Tuning an antibody Fv against an OsmC-like protein

The target, an OsmC-like protein from Actinomycetes (possibly one domain of it): MLIGSETVDGVFTPGELLKIALAACSGMSSDQPLARRLGEDYQVRIDVSGPADREQERYPVLDEKMVIDLSALTPEERARVLTVVERAVDQVCTVGRTLKAGAEVNFAVDARSHEDR

The starting antibody Fv: VH: DVQLQESGPSLVKPSQTLSLTCSVTGDSITSRLWSWIRKFPGNRLEYMGYVGKKGGTYYNPSLKSRISITRDTSKNQYYLDLNSVTTEDTATYYCANSSFEYWGQGTLVTVSA VL: DIVLTQSPATLSVTPGNSVSLSCRASQSVSSWLHWYQQKSHESPRLLIKFADILASGIPSRFSGSGSGTDFTLSINSVETEDFGMYFCQQIKSFPYTFGGGTKLEIK

Computed backbone of the complex, before any changes:
């Protein structure tokens, strides 16, 4: 995986990686309940959007949309799957829970001058 | 059961500051991001800005430095101040949460001499 | 700012018939678009989130479709309680923006 500016082909920006991490975490958190009910070969897509607050340089809102075909299920089965998936994502997704809580981030610089003789 | 209620004066004179309160019940204002939206005569809606979970704010550039959104967590309220109003600020003002599932009932503010 | 253009401005329909309302964005918003109903003297009511997801408590005769710049709200078998204003809103980029609305009225 390559990381860089928006102008570099084939790389992700840090903001894109944040959104990808959230989507991946939500997908992994919901995998077992979905696979159990739909089979291991089920298909799902998770879209994530986050409008930037340019004054504060952050993403105050992150929106997730899970796209999955449940047309083979009865209405009762669909309702059950939705409930279980929402619960799993809420309770299990560590990236989502970290963002909702807001982590403390500590930054330090090691400005070493070793070997400067 | 989250509920929002706008309150404040219904009439404000030009050049004064429009000040509104949104009272929130059923949830803590520190748990969500809270917005102000207004609707002009003629059905034009404008997103004004928000106050976030830690008190940070965003303001629509169309309002420039005239707008201030603040909160009082002890009262579970957040506020809109709009400075230097003109008759073009006449609108119905709404408070809402960040997902727009919950809205206040709206309060009409008329700016008139 | 992303401009949303709704058409038609007014739509007259006989109850029981179906209608479609259009919202077009000046640039792609992917599927990050909401639809609202607003009746006289009421606040906006969220109908459709993220282009095509029915909001909680909304009757299934409402549906949304589209992606990118071209979006449609459909009402199957319009009921008398459905008359009022309909707005789209993009939530892709700040500032969030709304369309100019479509008035749905009895024919």
């Amino acid at each position: 995986m390559l990381i860089g500016s928006e102008t570099v082909d084939g790389v992700f920006t840090p903001g894109e990686l944040l959104k990808i991490a959230l989507a991946a975490c939500s997908g992994m958190s919901s995998d077992q309940p979905l696979a159990r009910r739909l089979g291991e070969d089920y298909q799902v897509r998770i879209d994530v959007s986050g409008p930037a607050d340019r004054e504060q340089e952050r993403y105050p809102v992150l929106d997730e949309k899970m796209v999955i075909d449940l047309s083979a299920l009865t209405p009762e089965e669909r309702a059950r799957v939705l409930t279980v998936v929402e619960r799993a994502v809420d309770q299990v997704c560590t990236v989502g829970r970290t963002l909702k809580a807001g982590a403390e981030v500590n930054f330090a610089v090691d400005a070493r001058s070793h070997e400067d003789r | 059961d989250v509920q929002l209620q706008e309150s404040g004066p219904s009439l404000v004179k030009p050049s004064q500051t429009l000040s509104l309160t949104c009272s929130v019940t059923g949830d803590s204002i520190t748990s969500r991001l809270w917005s102000w939206i207004r609707k002009f005569p003629g059905n034009r809606l404008e997103y004004m800005g928000y106050v976030g979970k830690k008190g940070g704010t965003y303001y629509n550039p169309s309002l420039k430095s005239r707008i201030s959104i603040t909160r009082d967590t002890s009262k579970n309220q957040y506020y809109l101040d709009l400075n230097s109003v003109t008759t073009e600020d006449t609108a119905t003002y709404y408070c809402a949460n960040s997902s727009f599932e919950y809205w206040g009932q709206g309060t009409l503010v008329t700016v008139s001499a | 700012d992303i401009v949303l253009t709704q058409s038609p401005a007014t739509l007259s329909v006989t109850p029981g018939n179906s209608v479609s309302l259009s919202c077009r964005a000046s640039q792609s918003v992917s599927s990050w678009l909401h639809w609202y109903q607003q009746k006289s003297h009421e606040s906006p009511r969220l109908l459709i989130k993220f282009a095509d997801i029915l909001a909680s408590g909304i009757p299934s005769r409402f549906s949304g479709s589209g992606s990118g710049t071209d979006f449609t709200l459909s009402i199957n078998s319009v009921e008398t309680e459905d008359f009022g204003m309909y707005f789209c809103q993009q939530i892709k980029s700040f500032p969030y923006t709304f369309g100019g609305g479509t008035k749905l009225e009895i024919k």

Numbering runs sequentially along each chain, without an antibody numbering scheme. Binder residues are marked VH or VL, and unmarked residues belong to the target. Each effect described here comes from a predicted structure and a rating of its interface, so structures and outcomes alike are computed, not measured.

The site consists of two strand segments, Asp47 to Ser49 and Asp63 to Lys65, and the loop between them. VL covers the strands, with VL Trp32 lying across both and VL Phe50, VL Asp52 and VL Ile53 gathered around Lys65. VL Phe94 and VL Tyr96 meet the loop at Pro51, while VH approaches it at Asp53 and Pro60. Each trial mutates the parent sequence, meaning the best design so far, and is compared with it.

Trial 1 combines VH p.Tyr50Trp with VL p.Ser31Gln, and predicted binding is much weaker. In the parent sequence, VH Tyr50 hydrogen bonds to Asp53 and rests against Pro60, whereas VL Ser31 only grazes Lys65. Tryptophan is still aromatic, but it is bulkier and lacks the hydroxyl, so it may be unable to do both jobs. The model cannot place the variant reliably, and the two mutations cannot be judged separately. Neither is kept.

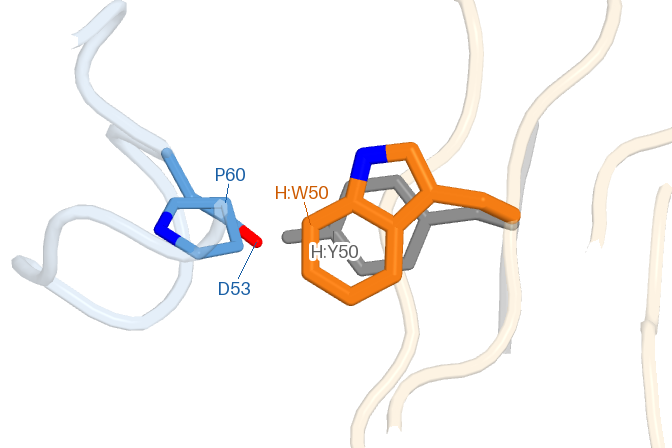
VH p.Tyr50Trp near Asp53 and Pro60, with the variant laid onto the parent's pose; the old side chain is gray, the new one orange and the target's residues blue. These views use one predicted model apiece and draw its polar contacts as dashes; only those that persist from model to model count as bonds in the text.

In trial 2, VH p.Tyr58Ile makes the Fv far less likely to bind, by the model. VH Tyr58 lies against Asp53 in the target loop, and with isoleucine there no dependable pose emerges. A short, branched side chain probably cannot supply the reach and flat surface of a ring. The tyrosine stays.

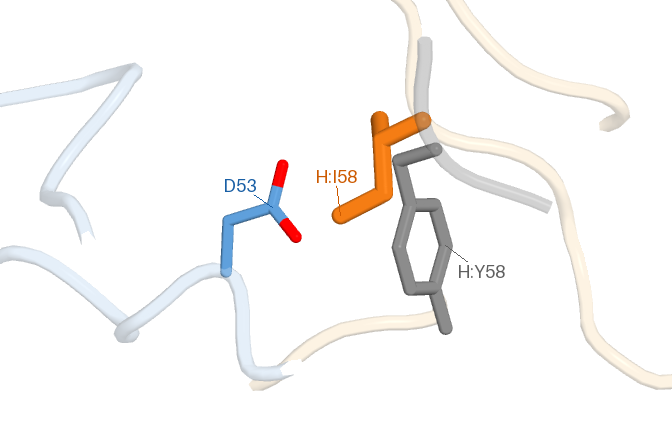
VH p.Tyr58Ile beside Asp53.

Trial 3 tests VL p.Trp32Lys, which is expected to reduce affinity sharply. VL Trp32 in CDR-L1 spans Asp47, Val48 and Ser49 on one strand and Asp63 and Lys65 on the other. Lysine might seem a good partner for the aspartates, but it replaces a broad, rigid surface with a thin, flexible one and could bring a positive charge close to Lys65. The variant has no convincing placement and is dropped.

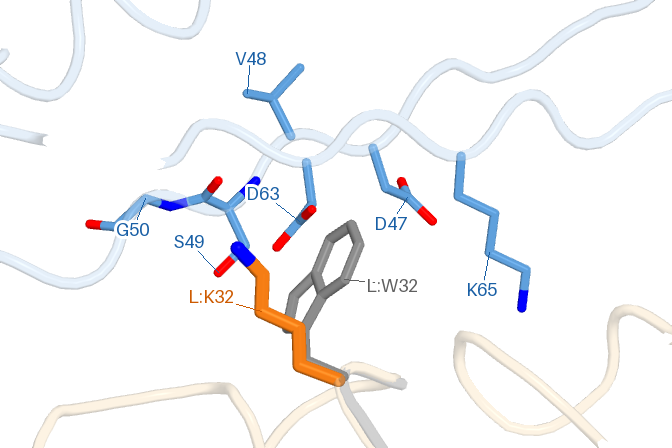
VL p.Trp32Lys, laid onto the parent's pose, with Asp47, Val48, Ser49, Gly50, Asp63 and Lys65.

Trial 4 brings together VH p.Gly56Glu/p.Tyr59Phe and VL p.Ile91Glu/p.Tyr96Val, a set expected to hurt badly. Of the original residues, only VL Tyr96 makes substantial contact, against Pro51. VH Gly56 has no stable partner, VH Tyr59 brushes Glu55, and VL Ile91 brushes Pro51 and Asp63. Losing the ring at Pro51 and adding acids near an already acidic surface are both plausible costs, but the pose is too uncertain to tell. The parent sequence stands.

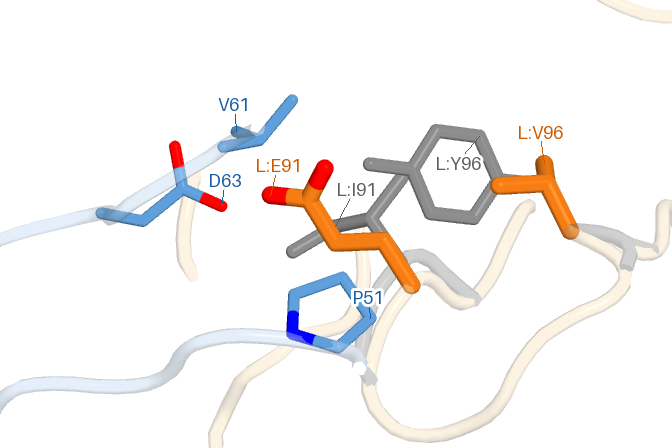
VL p.Ile91Glu/p.Tyr96Val, laid onto the parent's pose, near Pro51, Val61 and Asp63.

With VH p.Lys54Gly and VL p.Ala55Glu/p.Lys92Gln/p.Phe94Ala in trial 5, predicted binding is far weaker. VL Phe94 in CDR-L3 normally sits against Pro51, Ala52 and Pro60, a nonpolar patch that alanine is too small to cover. VH Lys54 and VL Ala55 have no consistent target contact, and VL Lys92 only skims Ser49 and Pro51. That makes the missing ring the leading suspect, although the variant yields no trustworthy structure. It is set aside.

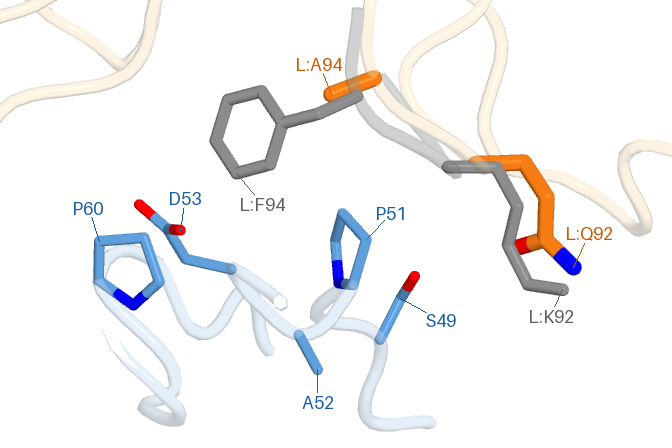
VL p.Lys92Gln/p.Phe94Ala with Ser49, Pro51, Ala52, Asp53 and Pro60.

Trial 6 pairs VH p.Arg32Thr with the same VL p.Ala55Glu/p.Lys92Gln/p.Phe94Ala, and this too is expected to reduce affinity greatly. VH Arg32 makes no lasting contact in the parent sequence, and the variant's placement is again unresolved. The repeated result points toward the shared VL mutations, without singling out one of them. Nothing carries forward.

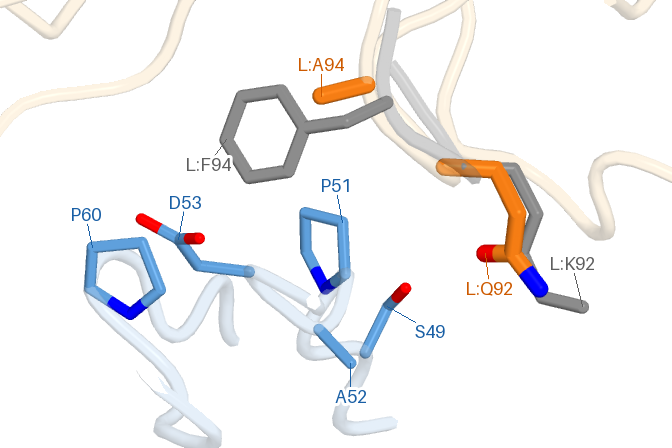
VL p.Lys92Gln/p.Phe94Ala in the trial 6 variant, laid onto the parent's pose, near Ser49, Pro51, Ala52, Asp53 and Pro60.

Trial 7 changes one residue, VL p.Tyr96Pro, and the model finds the Fv much less likely to bind. Aromatic rings make good partners for proline, as VL Tyr96 does for Pro51. The mutation removes that ring and also constrains the CDR-L3 backbone, and either change could explain why no clear pose forms. The tyrosine is retained.

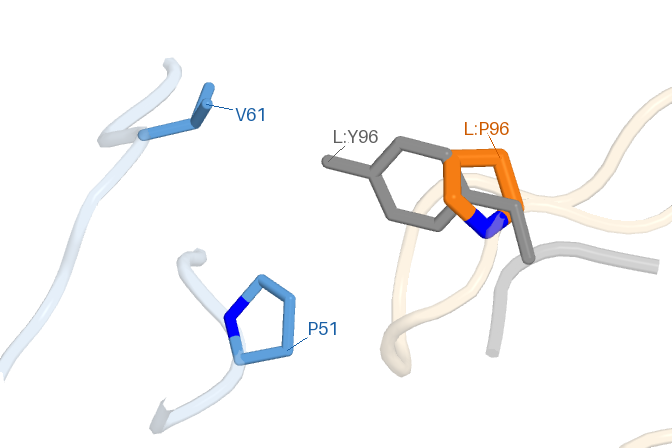
VL p.Tyr96Pro near Pro51 and Val61.

Trial 8 introduces VH p.Trp34Arg/p.Lys54Asn, and predicted binding is stronger. VH position 34 has no steady contact with the target before or after. VH Lys54 had none either, but the asparagine lightly touches Gln56 and Arg58. A neutral amide may sit more comfortably near Arg58 than a positive lysine does, though such faint contacts explain little and neither mutation is tested alone. Both enter the parent sequence.

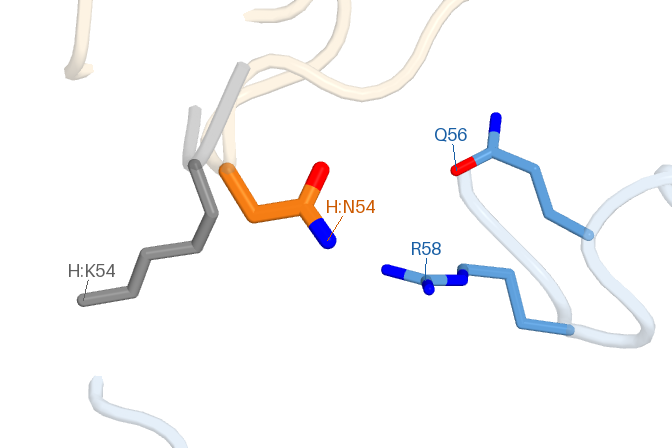
VH p.Lys54Asn beside Gln56 and Arg58.

Trial 9, VH p.Tyr50Arg/p.Thr57Ile/p.Tyr58Asn with VL p.Tyr96Glu, is expected to hurt a great deal. It removes the tyrosines that meet Asp53, Pro60 and Pro51. It also replaces VH Thr57, whose backbone now hydrogen bonds to Gln56, although a backbone bond can in principle survive a new side chain. Charged and polar groups are probably poor substitutes for rings against this loop. The model settles on no reliable arrangement, and the set is discarded.

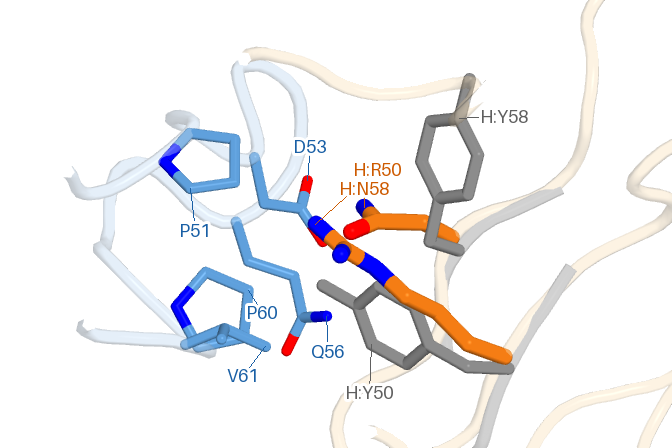
VH p.Tyr50Arg/p.Tyr58Asn, laid onto the parent's pose, with Pro51, Asp53, Gln56, Pro60 and Val61.

In trial 10, VH p.Leu33Trp and VL p.Ser31Tyr/p.Phe50Tyr/p.Ile91Tyr leave the Fv far less likely to bind, by the model. In the parent sequence, VH Leu33 rests on Pro60, and VL Phe50 lies against Asp63 and Lys65, with a backbone hydrogen bond to the latter. VL Ser31 and VL Ile91 make only glancing contact. Every replacement is larger, so crowding is a reasonable guess, but there is no credible pose to check it against. The parent sequence is unchanged.

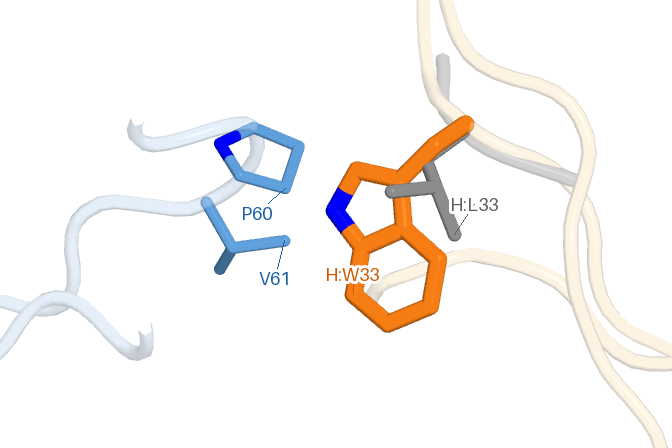
VH p.Leu33Trp, laid onto the parent's pose, near Pro60 and Val61.

Trial 11 makes the single mutation VH p.Tyr58Trp, which is expected to enhance affinity. Tryptophan lies against Asp53 just as tyrosine did, so the gain comes without a new partner. Taken with the isoleucine result in trial 2, this suggests that the position rewards a broad, flat ring, with the indole covering the loop more fully. VH Trp58 joins the parent sequence.

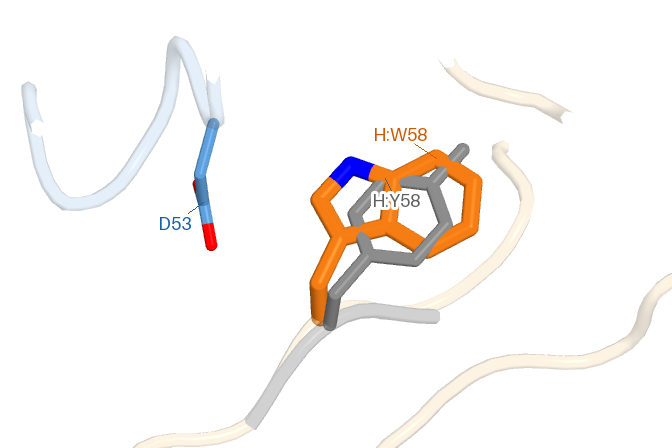
VH p.Tyr58Trp against Asp53.

For trial 12, VH p.Ser98Ile with VL p.Phe50Val, predicted binding is much weaker. VL Val50 keeps none of the phenylalanine's contacts with Asp63 and Lys65. The faint touch between VH position 98 and Val61 disappears, and VL Phe94 loses Ala52. Changes this widely spread suggest that the Fv has shifted on the target, and either mutation could contribute. Both are left behind.

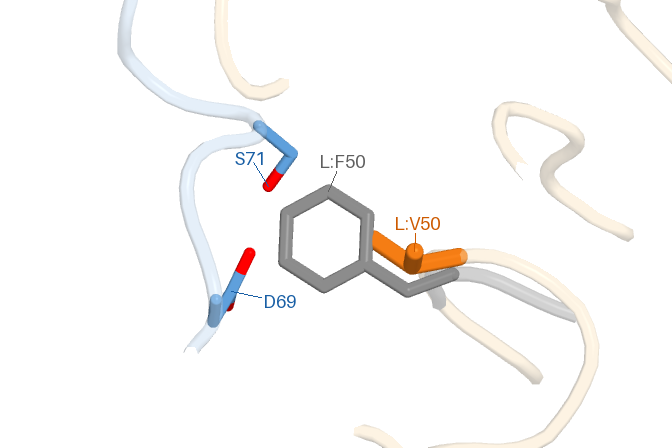
VL p.Phe50Val, with the parent binder laid onto the new pose and Asp69 and Ser71 drawn.

Trial 13 tries VL p.Ser30Asn/p.Phe50Val/p.Phe94Leu/p.Tyr96Phe, and affinity is expected to fall steeply. This time VL Val50 keeps both the packing and the backbone bond with Lys65, but it misses Asp63. VL Leu94 meets Asp53 instead of Pro51, Ala52 and Pro60. VL Phe96 still rests on Pro51, while VL Asn30 gives up the serine's marginal contact with Glu6. VH Asn54 gains a hydrogen bond to Arg58, which apparently cannot make up for the lost aromatic packing. The variant is not adopted.

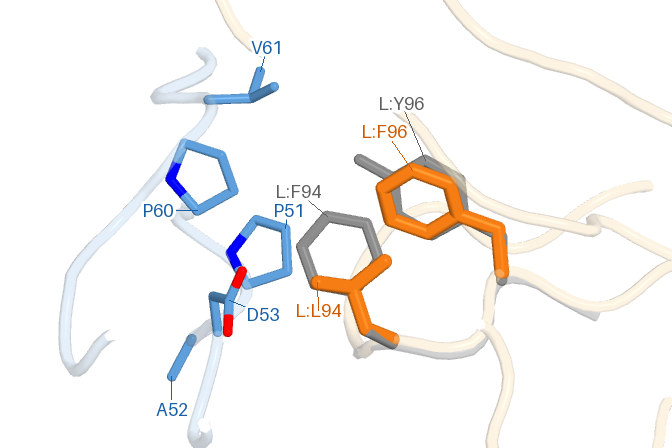
VL p.Phe94Leu/p.Tyr96Phe with Pro51, Ala52, Asp53, Pro60 and Val61.

The mutations in trial 14, VL p.Ser31Tyr/p.Lys92Gln/p.Phe94Trp/p.Tyr96Leu, are expected to hurt severely. Some of the new contacts look attractive: VL Tyr31 leans on Lys65, and VL Trp94 hydrogen bonds to the Pro51 backbone while covering Pro51 and Pro60. VL Gln92 skims Ser49 and Pro51 much as lysine did. However, the Ala52 contact is gone, and VL Leu96 no longer holds Pro51. Losing the ring at VL position 96 is a possible cause, consistent with earlier trials, but it is not isolated here. None of these mutations is kept.

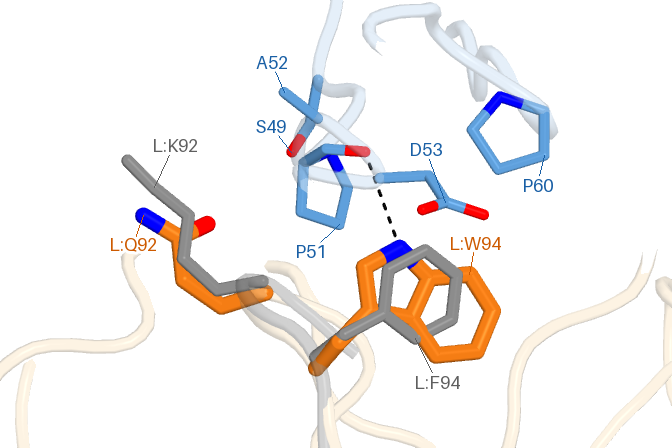
VL p.Lys92Gln/p.Phe94Trp near Ser49, Pro51, Ala52, Asp53 and Pro60.

Trial 15 combines VH p.Lys53Glu/p.Ser99Lys with VL p.Ser30Gly/p.Ser93Ala, and the Fv is more likely to bind, by the model. VH Lys53 hydrogen bonded to the backbone of Lys100, whereas the glutamate forms a salt bridge with Arg58. Elsewhere, VH Asn54 gains a hydrogen bond to Gln56, and VH Leu33 extends its packing to Val61. VH position 99 remains without a steady partner, VL Gly30 loses the slight touch on Glu6, and VL Ala93 grazes Pro51 as serine did. Matching the charge of Arg58 is the most natural explanation, though the credit belongs to the group. All four mutations are kept.

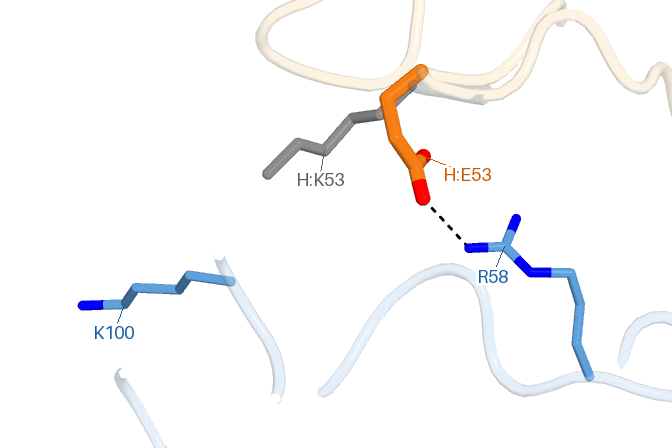
VH p.Lys53Glu with Arg58 and Lys100.

The best design overall is the one from trial 15: VH: DVQLQESGPSLVKPSQTLSLTCSVTGDSITSRLRSWIRKFPGNRLEYMGYVGENGGTWYNPSLKSRISITRDTSKNQYYLDLNSVTTEDTATYYCANSKFEYWGQGTLVTVSA VL: DIVLTQSPATLSVTPGNSVSLSCRASQSVGSWLHWYQQKSHESPRLLIKFADILASGIPSRFSGSGSGTDFTLSINSVETEDFGMYFCQQIKAFPYTFGGGTKLEIK

It carries VH p.Trp34Arg/p.Lys53Glu/p.Lys54Asn/p.Tyr58Trp/p.Ser99Lys and VL p.Ser30Gly/p.Ser93Ala. Its predicted binding is much stronger than that of the starting Fv, although the modelled interface is only moderately confident.

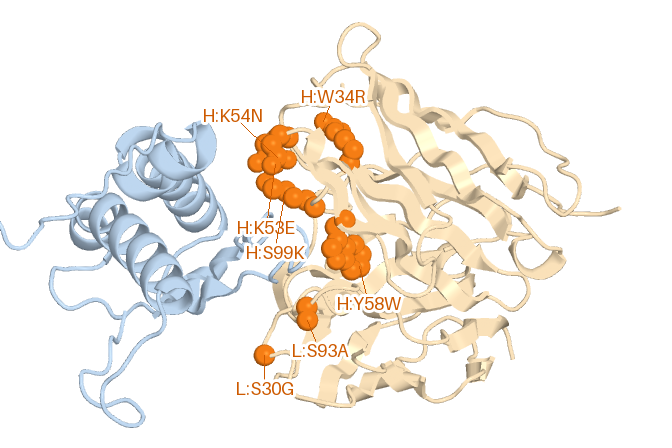
The whole final complex, with the target pale blue, the binder pale orange and the side chains that differ from the start as orange spheres.

For this target, the predictions favor aromatic surfaces with well-matched polar groups alongside. On the strands, that means VL Trp32 spanning both segments, VL Phe50 against Asp63 and Lys65, and VL Asp52 and VL Ile53 giving Lys65 a salt bridge and nonpolar cover. On the loop, it means rings at VL positions 94 and 96 around Pro51, VH Leu33 on Pro60 and Val61, and VH Tyr50 hydrogen bonding to Asp53. A large ring at VH position 58, also against Asp53, is the one improvement shown in isolation. An acid at VH position 53 facing Arg58 and an amide at VH position 54 facing Gln56 appear favorable, though each arrived with other mutations.

The predictions disfavor trading the contact rings for small, aliphatic or charged side chains, most directly at VH position 58 and VL positions 32 and 96. They also discourage enlarging several interface residues at once, or counting on a new hydrogen bond to repay lost packing.